A nanobody on a cupin domain-containing protein, worked through edit by edit

The target is a cupin domain-containing protein from an unclassified Cyanobium, and the sequence here may be one domain of it. The binder is a nanobody, a single antibody domain that reaches its target mainly through three loops, CDR1, CDR2 and CDR3. Structures and outcomes alike are computed: each effect is read from a modelled interface, and no experiment has confirmed any of them.

Target sequence: MLVLVAYGAPGLSHPQPAVVPPQEQLNHGQQVTVTKGVLAVKRLGGQPLGPDFPTLRGRELRLRELTIAPGGSIALHRHDQRPGVAYVLEGTMTERRGPGFVPQVIHTGEAAFEGSGVSHWWRNEGTTPARALVVDIVPLETP
Starting binder sequence: DVQLQASGGGSVQAGGSLRLSCVASQNLLLLDEMGWYRQVPGSQRERVALIEDGVTFYAGSVEGRFTISRDNAKNSIYLQMNNLKPEDSAVYYCRAEQNGFYWGQGTQVTVSS

Backbone model:
Amino acid sequence: MLVLVAYGAPGLSHPQPAVVPPQEQLNHGQQVTVTKGVLAVKRLGGQPLGPDFPTLRGRELRLRELTIAPGGSIALHRHDQRPGVAYVLEGTMTERRGPGFVPQVIHTGEAAFEGSGVSHWWRNEGTTPARALVVDIVPLETP
Amino acid sequence: DVQLQASGGGSVQAGGSLRLSCVASQNLLLLDEMGWYRQVPGSQRERVALIEDGVTFYAGSVEGRFTISRDNAKNSIYLQMNNLKPEDSAVYYCRAEQNGFYWGQGTQVTVSS
């Protein structure tokens, strides 16, 4: 799972309100396009990769922890250059991955892996907050 | 390739507001990242605000004053800049990520004392 909930460095962003948004109508292949219900995003660290792996210059291995309210969602997005994995620490998250967008529940202790070309969105369809670790390889902002 | 066109810069006095716009040539849902950067002459571009897979974050120097948003129907992102300070003066650029990085042309923001 690549749950890109936007916290940068401390003090750079605000968490989304805890209010659970109205359920979008998803029949006929419509996908969620609005991110809501993100309670927290914590950047736990990152490792620049260029020093050890010259072909990965300009990239870092990043670790974040995300907390998603019941009914919260991460809008449809695509991974072309950002491989990653999401590991659910607590609760559940439902992933809908293209092209079919079939729901798949990712339980506590399970992971979703993301390669190039993955398009997906997520919702916490449970009744308690979900927590996940997200590890990804992302661009450093300055080379 | 993604083409980006930024607009909305201008001159204001300290304490004023401006809203920047950036129109993308592609559906915003197909982009890994979108955001605003700024550059003062003689310095590197600095990150101001990003939407990373639908979620936002901000540089500490603009937190609480600037808001990034998007309108998927118009393929546009915005930067609402409130309580502007002279140190916010810069050329502002939008950037998108899709199998590489693409930059818009800059729009000048000038904040006078």

Residues are numbered sequentially along each chain, not by an antibody scheme. In the starting model, all three loops of the binder meet the target. From CDR1, Leu29 lies against the target's Leu76, Asp32 reaches His79 and Asp80, and Glu33 pairs with Arg82. From CDR2, Glu52 forms salt bridges with the target's Arg62 and Arg82, while Asp53 rests on His77. From CDR3, Glu97 also pairs with Arg82, Asn99 hydrogen-bonds to Gln81, and Phe101 covers Pro139. Framework Arg47 pairs with the target's Glu141.

Each mutant is compared with the current lead, at first this starting design. A mutant predicted to do better becomes the lead with all its edits; otherwise its edits are dropped.

What happens when D32Y, V55I and Y58I are made together? The binder's Asp32 side chain hydrogen-bonds to the backbone of the target's Asp80, though the two acids also sit close enough to repel. Val55 and Tyr58, in CDR2, have no steady contact. The mutant is a poorer predicted binder. Its contacts can't be read reliably, and three edits share the result; one possible reason is that Tyr32 does not replace the small acid's hydrogen bond.

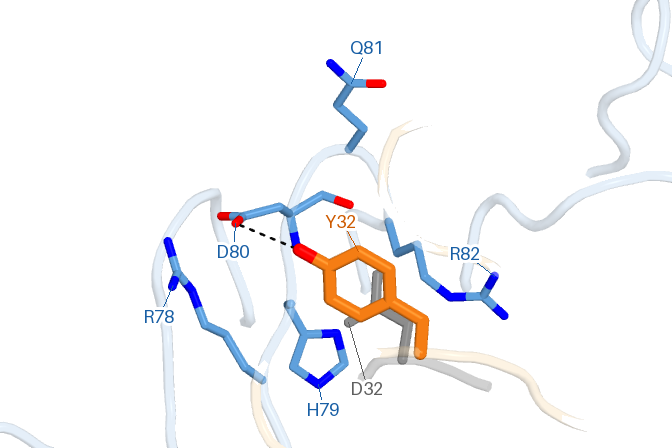
Close-up of D32Y near the target's His79, Asp80 and Arg82, with the old side chain gray, the new one orange and the target's residues blue. Each close-up shows one of several predicted models, with close polar atoms joined by dashes; the text follows the consensus of the predictions, so the two can differ.

Does the CDR2 acid matter by itself? E52L replaces Glu52, which bridges the target's Arg62 and Arg82, with a nonpolar side chain. The mutant scores below the current lead. The model gives no dependable placement for Leu52, but this edit stands alone, so the loss is its own. Leucine has no charge to offer two arginines, which probably explains it.

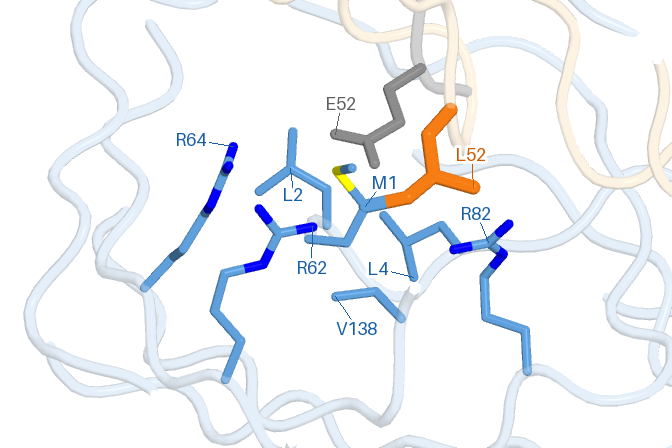
Close-up of E52L, with the target's Arg62, Arg64 and Arg82 among the residues drawn.

Could a polar side chain of similar size serve at that position? E52Q tests this alongside V55D and Y58F, two edits at CDR2 positions without steady contacts. This mutant, too, is predicted to bind worse than the lead. Its contacts are uncertain and the edits are not separated, but glutamine keeps Glu52's polarity without its charge, and that may be what is missed.

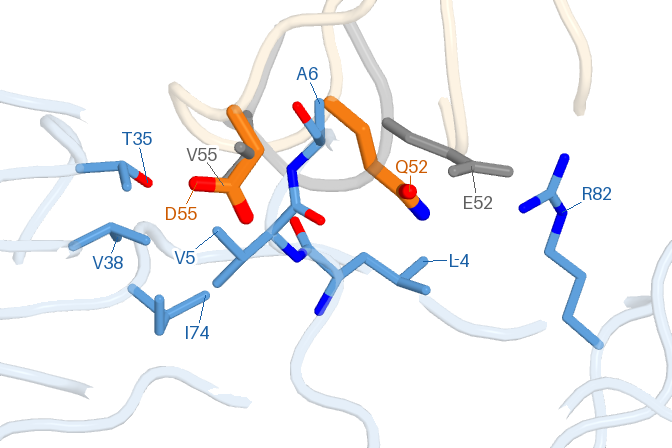
Close-up of E52Q and V55D, laid onto the earlier design's pose, with the target's Val38, Ile74 and Arg82 among the residues drawn.

What about a long, flexible, nonpolar side chain? E52M again removes the partner of Arg62 and Arg82, and T56P comes with it, at a CDR2 residue that touches nothing steadily. Together they are predicted to be harmful. No contacts can be trusted here, though methionine, like leucine, cannot form a salt bridge.

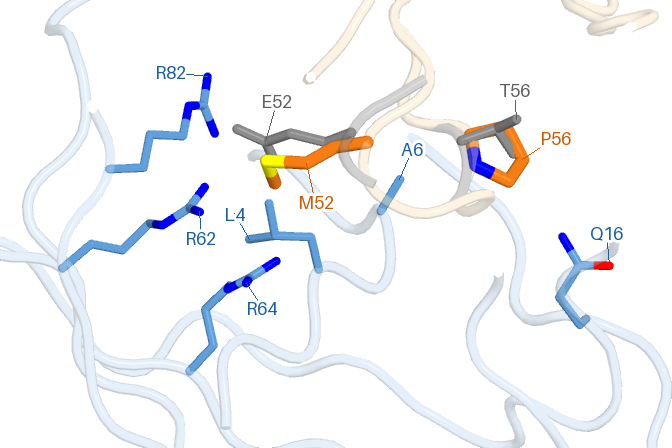
Close-up of E52M and T56P, laid onto the earlier design's pose, with the target's Arg62, Arg64 and Arg82 among the residues drawn.

Can a large aromatic ring take over from the acid? E52W is paired with R95G, which trims a CDR3 arginine that has no steady contact in the lead. The mutant scores below the lead, and its modelled interface is too uncertain to interpret. Tryptophan can stack against arginine, but it brings no negative charge; the part played by Gly95 is unknown.

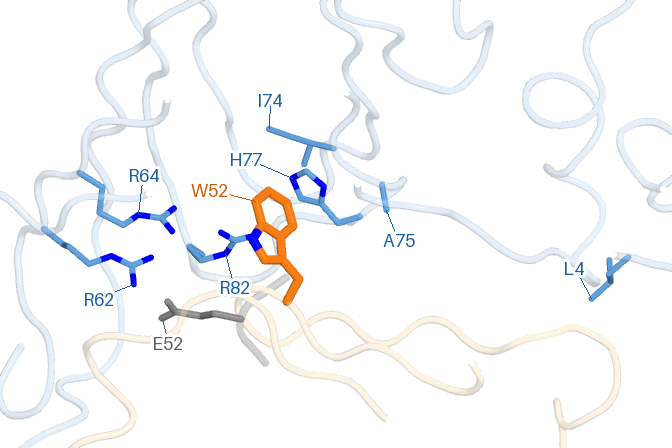
Close-up of E52W, with the target's Arg62, Arg64, His77 and Arg82 among the residues drawn.

What do L50R, R95T and N99I do as a set? Leu50 in CDR2 and Arg95 in CDR3 make no steady contact, while the binder's Asn99 hydrogen-bonds to the target's Gln81. The result is a poorer predicted binder, again without a reliable view of the new contacts. Isoleucine's side chain cannot hydrogen-bond to Gln81, a plausible but unisolated part of the loss.

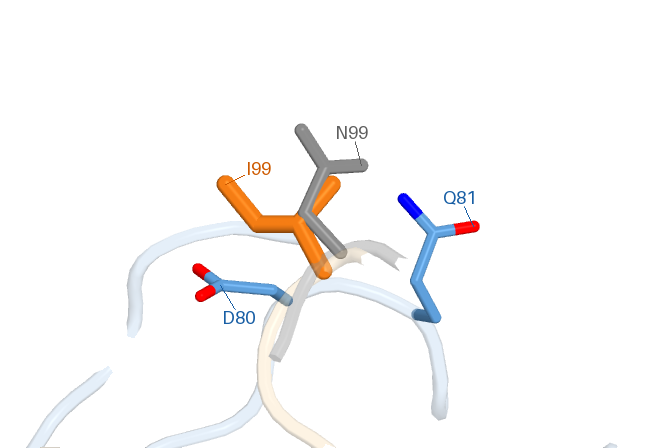
Close-up of N99I, laid onto the earlier design's pose, near the target's Asp80 and Gln81.

How does T56P fare alone? Thr56 in CDR2 has no steady contact to lose. The mutant scores far above the current lead and replaces it, so Pro56 is carried forward. Pro56 itself only grazes the target's Thr35, but the whole pose shifts. Val55 now rests against Val41 and Ile74, a nonpolar match that may help. There are costs: Arg47 loses its salt bridge with Glu141, Asn99 loses its hydrogen bond, and Arg95 comes near the like-charged Arg82. The earlier E52M mutant also carried Pro56, so there the loss of Glu52 probably outweighed it.

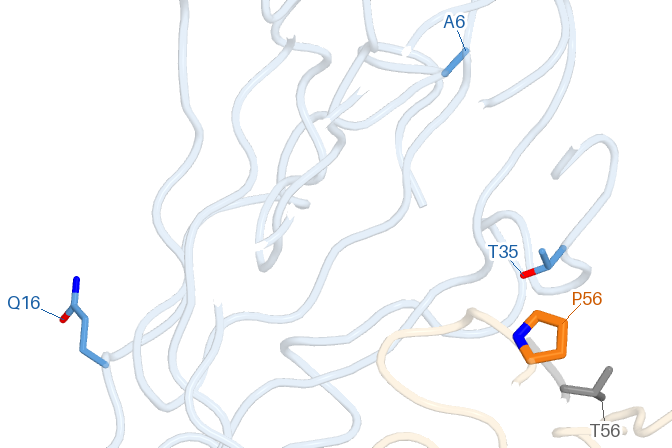
Close-up of T56P near the target's Ala6, Gln16 and Thr35.

Now that the pose has moved, what do N27H and R95H do? In CDR1, Asn27 lightly touches the target's His28. Arg95 now forms a salt bridge with Glu141 while sitting close to Arg82. The mutant is predicted to bind far worse, and its contacts are not dependable. Histidine is usually less charged than arginine, so it may hold Glu141 less well, but the two edits cannot be told apart.

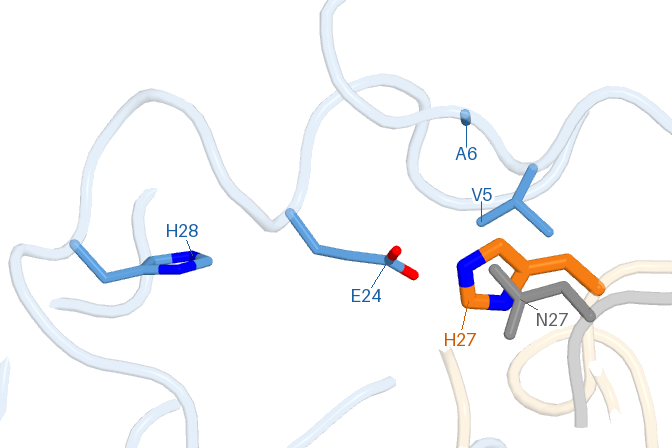
Close-up of N27H, with the target's Glu24 and His28 among the residues drawn.

What if two side chains are cut back, with L29G and E97S? Leu29 lies against the target's His28 and Leu76; Glu97 pairs with Arg82 and rests on Pro139. The mutant scores far below the lead, with no trustworthy new contacts. Glycine has no side chain to cover Leu76 and serine has no charge for Arg82, so either edit, or both, could be to blame.

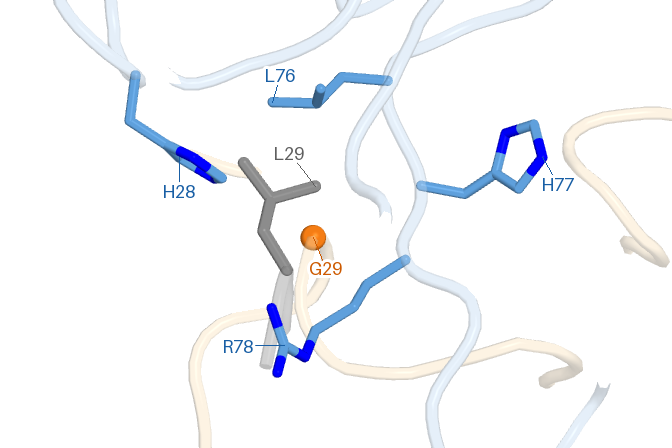
Close-up of L29G near the target's His28, Leu76, His77 and Arg78.

Can L29V, D32K and E52L be tolerated together? Leu29 still covers Leu76, Glu52 still pairs with Arg62 and Arg82, and the Asp32 side chain now hydrogen-bonds to the backbone of the target's Asp80, Gln81 and Arg82. This is a far poorer predicted binder, its interface unresolved. Two acids disappear near target arginines and a positive lysine arrives, a likely mismatch of charge, though the shares are unknown.

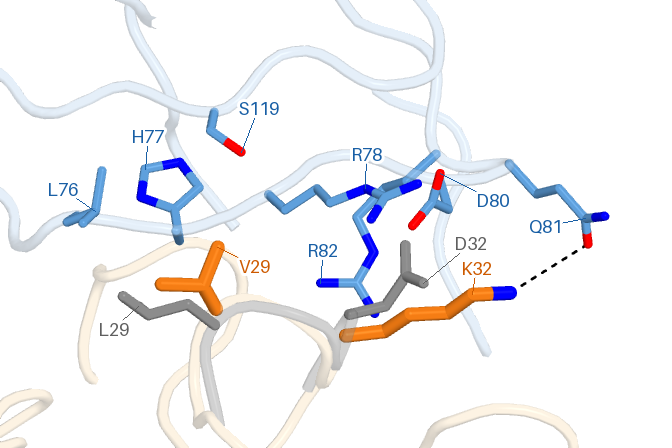
Close-up of D32K and L29V, with the target's Leu76, Asp80, Gln81 and Arg82 among the residues drawn.

Is a small, neutral, polar residue enough at position 32? D32T is joined by G54L in CDR2, where Gly54 makes a backbone hydrogen bond to the target's Thr35. The pair is predicted to be very harmful. Neither new side chain is placed with confidence. Threonine can still hydrogen-bond but lacks the negative charge, while leucine adds bulk at Gly54; either could contribute.

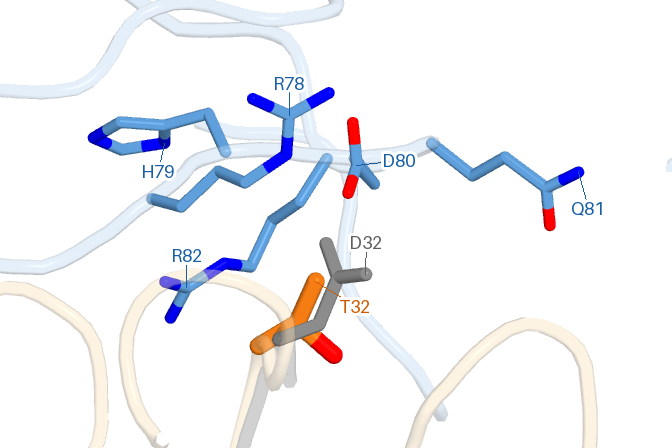
Close-up of D32T near the target's Arg78, His79, Asp80, Gln81 and Arg82.

What follows from N27L with G54S, a much smaller change at position 54? The old residues touch His28 lightly and bond to Thr35, as before. The mutant scores far below the lead, yet this time its contacts are readable. Leu27 has no steady contact. Ser54 keeps the backbone bond to Thr35, and its side chain adds hydrogen bonds to the backbone of Ala75 and Leu76. Arg47 also regains Glu141. Against this, the pose shifts and Asp32 loses its contacts with Asp80. That may contribute, but the contacts do not fully explain so large a drop.

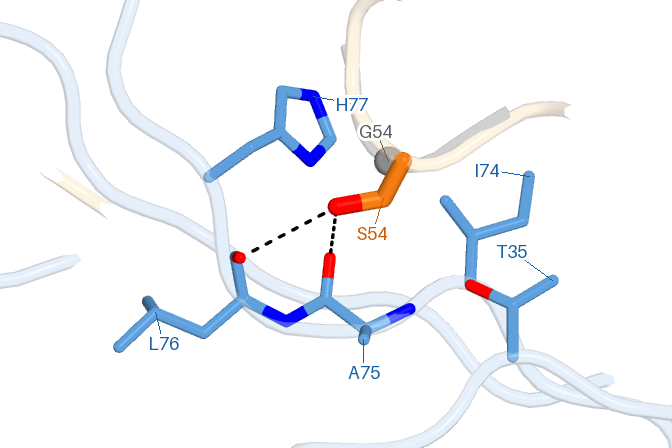
Close-up of G54S near the target's Thr35, Ile74, Ala75, Leu76 and His77.

What do three nonpolar swaps in CDR2, V55I, F57L and A59I, achieve? Val55 rests against the target's Val41 and Ile74; Phe57 and Ala59 have no steady contact. The mutant is a better predicted binder, and all three edits join the current lead. Ile55 keeps both nonpolar neighbors, while Leu57 and Ile59 gain no steady ones. Elsewhere, Asn99 settles against Gln81 and Arg95 no longer crowds Arg82, so reduced repulsion may help. No single edit can claim the gain.

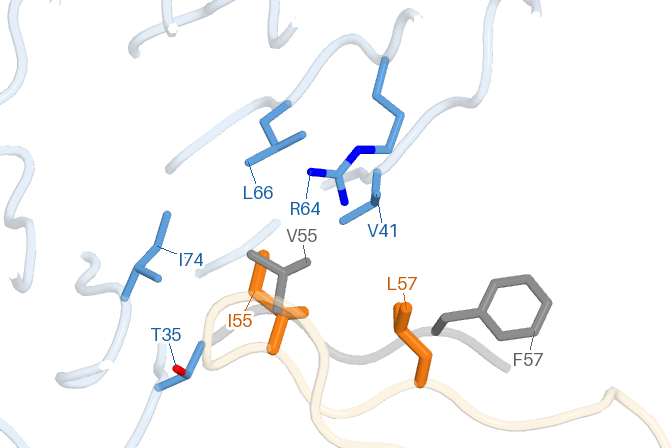
Close-up of V55I and F57L near the target's Thr35, Val41, Arg64, Leu66 and Ile74.

How do L29I and G54A compare with the residues they replace? Leu29 covers Leu76, and Gly54 bonds through its backbone to Thr35. The mutant is predicted to bind worse than the lead. Ile29 still covers Leu76 and adds His77; Ala54 keeps the bond to Thr35 and touches Ala75 and His77. However, Asp53 loses its backbone hydrogen bond to His77, and Asp32 its contact with Asp80. Those losses may outweigh the added nonpolar contact.

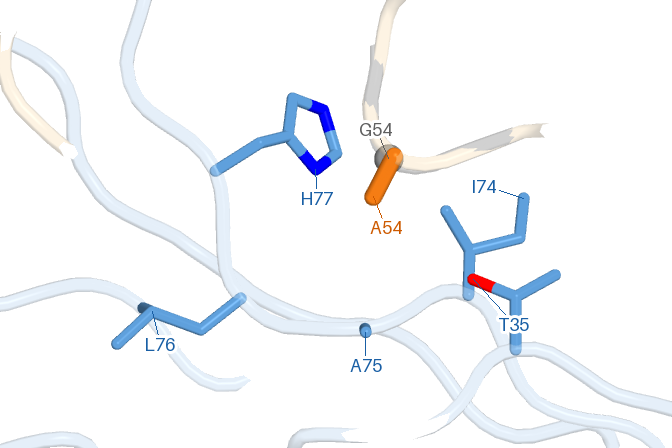
Close-up of G54A near the target's Thr35, Ile74, Ala75, Leu76 and His77.

Can CDR1 residues with little or no contact matter? L28I changes a residue that touches nothing steadily, and L31F one that only brushes the target's Arg78. Together they are predicted to be helpful, and both are carried forward. Yet Ile28 still has no steady contact and Phe31 still only brushes Arg78. The contacts do not explain the gain.

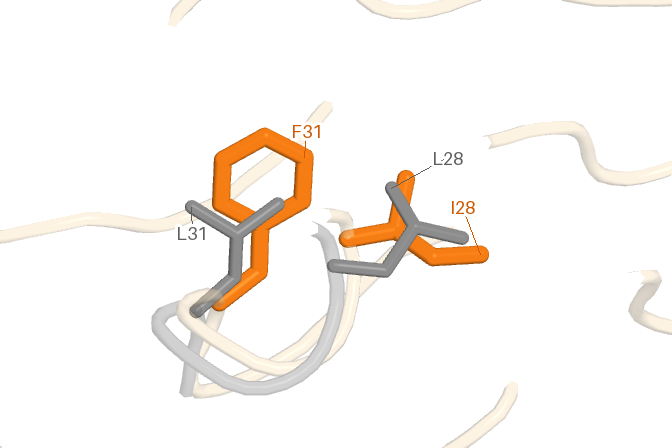
Close-up of L31F and L28I, with no target residue close enough to be drawn.

Would an aromatic ring suit position 55? I55Y replaces the isoleucine that rests against Val41 and Ile74. The mutant scores far below the current lead. Tyr55 meets Val38 and Val41 but no longer Ile74. Leu57 also leaves Val41, Arg95 loses its salt bridge with Glu141, and Asn99 leaves Gln81. The edit is alone, so the loss is its own; a bulkier ring with a polar hydroxyl probably suits this nonpolar spot less well.

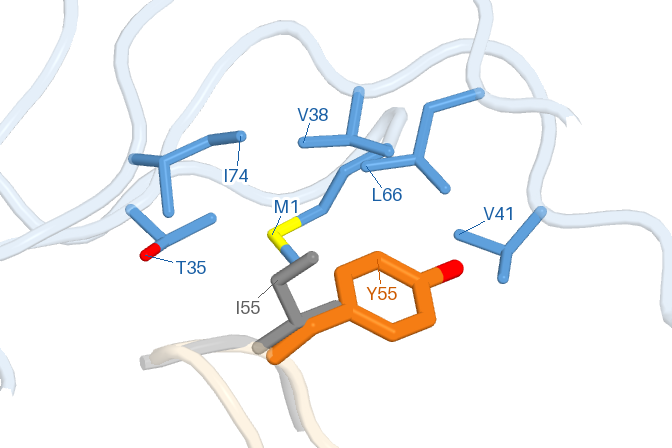
Close-up of I55Y, with the target's Val38, Val41, Leu66 and Ile74 among the residues drawn.

Finally, what do G54R and F101Y do? Gly54 bonds through its backbone to Thr35, and Phe101 in CDR3 covers Pro139. The mutant is a far poorer predicted binder, with its new contacts unresolved. Arginine puts a long, charged side chain where glycine has none, which may disturb the close fit, but the effect of Tyr101 is not separated from it.

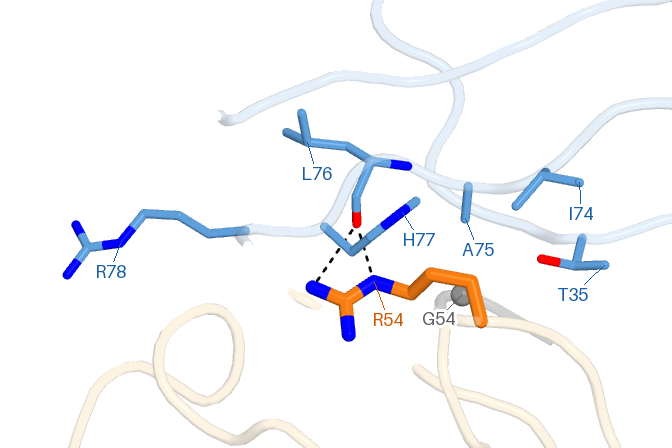
Close-up of G54R, with the target's Thr35, Ala75, Leu76 and His77 among the residues drawn.

The overall best is therefore the lead carrying L28I, L31F, V55I, T56P, F57L and A59I. It is predicted to bind far better than the starting design, and its modelled interface is confident.

Final binder sequence: DVQLQASGGGSVQAGGSLRLSCVASQNILLFDEMGWYRQVPGSQRERVALIEDGIPLYIGSVEGRFTISRDNAKNSIYLQMNNLKPEDSAVYYCRAEQNGFYWGQGTQVTVSS

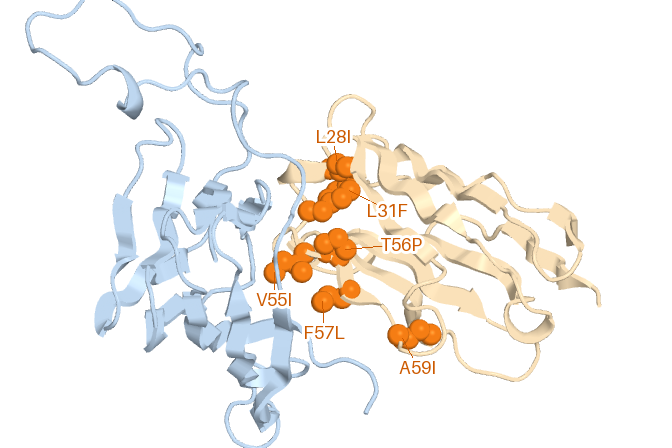
The whole final complex, with the target pale blue, the binder pale orange and the side chains that differ from the start shown as orange spheres.

What does this target want from a binder? Above all, the predictions favor negative charge facing its arginines. Glu52, which pairs with Arg62, Arg64 and Arg82 in the final model, is the clearest case: leucine alone does worse there, and glutamine, methionine and tryptophan do worse in company. Glu33 and Glu97 also pair with Arg82, and Asp53 with Arg64. Asp32 is best kept as a small acid that hydrogen-bonds to the backbone of Asp80 and Gln81, although its replacements were never tried alone.

Nonpolar patches want nonpolar side chains of suitable size. Isoleucine at 55 fits against Val41 and Ile74, where tyrosine does far worse; Leu29 covers Leu76, and Phe101 covers Pro139. Pro56, beside Thr35, is the one edit shown to help by itself. Gly54 is best left alone: every larger residue tried there belongs to a losing mutant, though always with another edit. Arg95, paired with Glu141, and Asn99, beside Gln81, also look worth keeping, with the same doubt. What to avoid, then, is neutralizing the acids that face arginines, adding bulk at Gly54, or putting a large ring at position 55.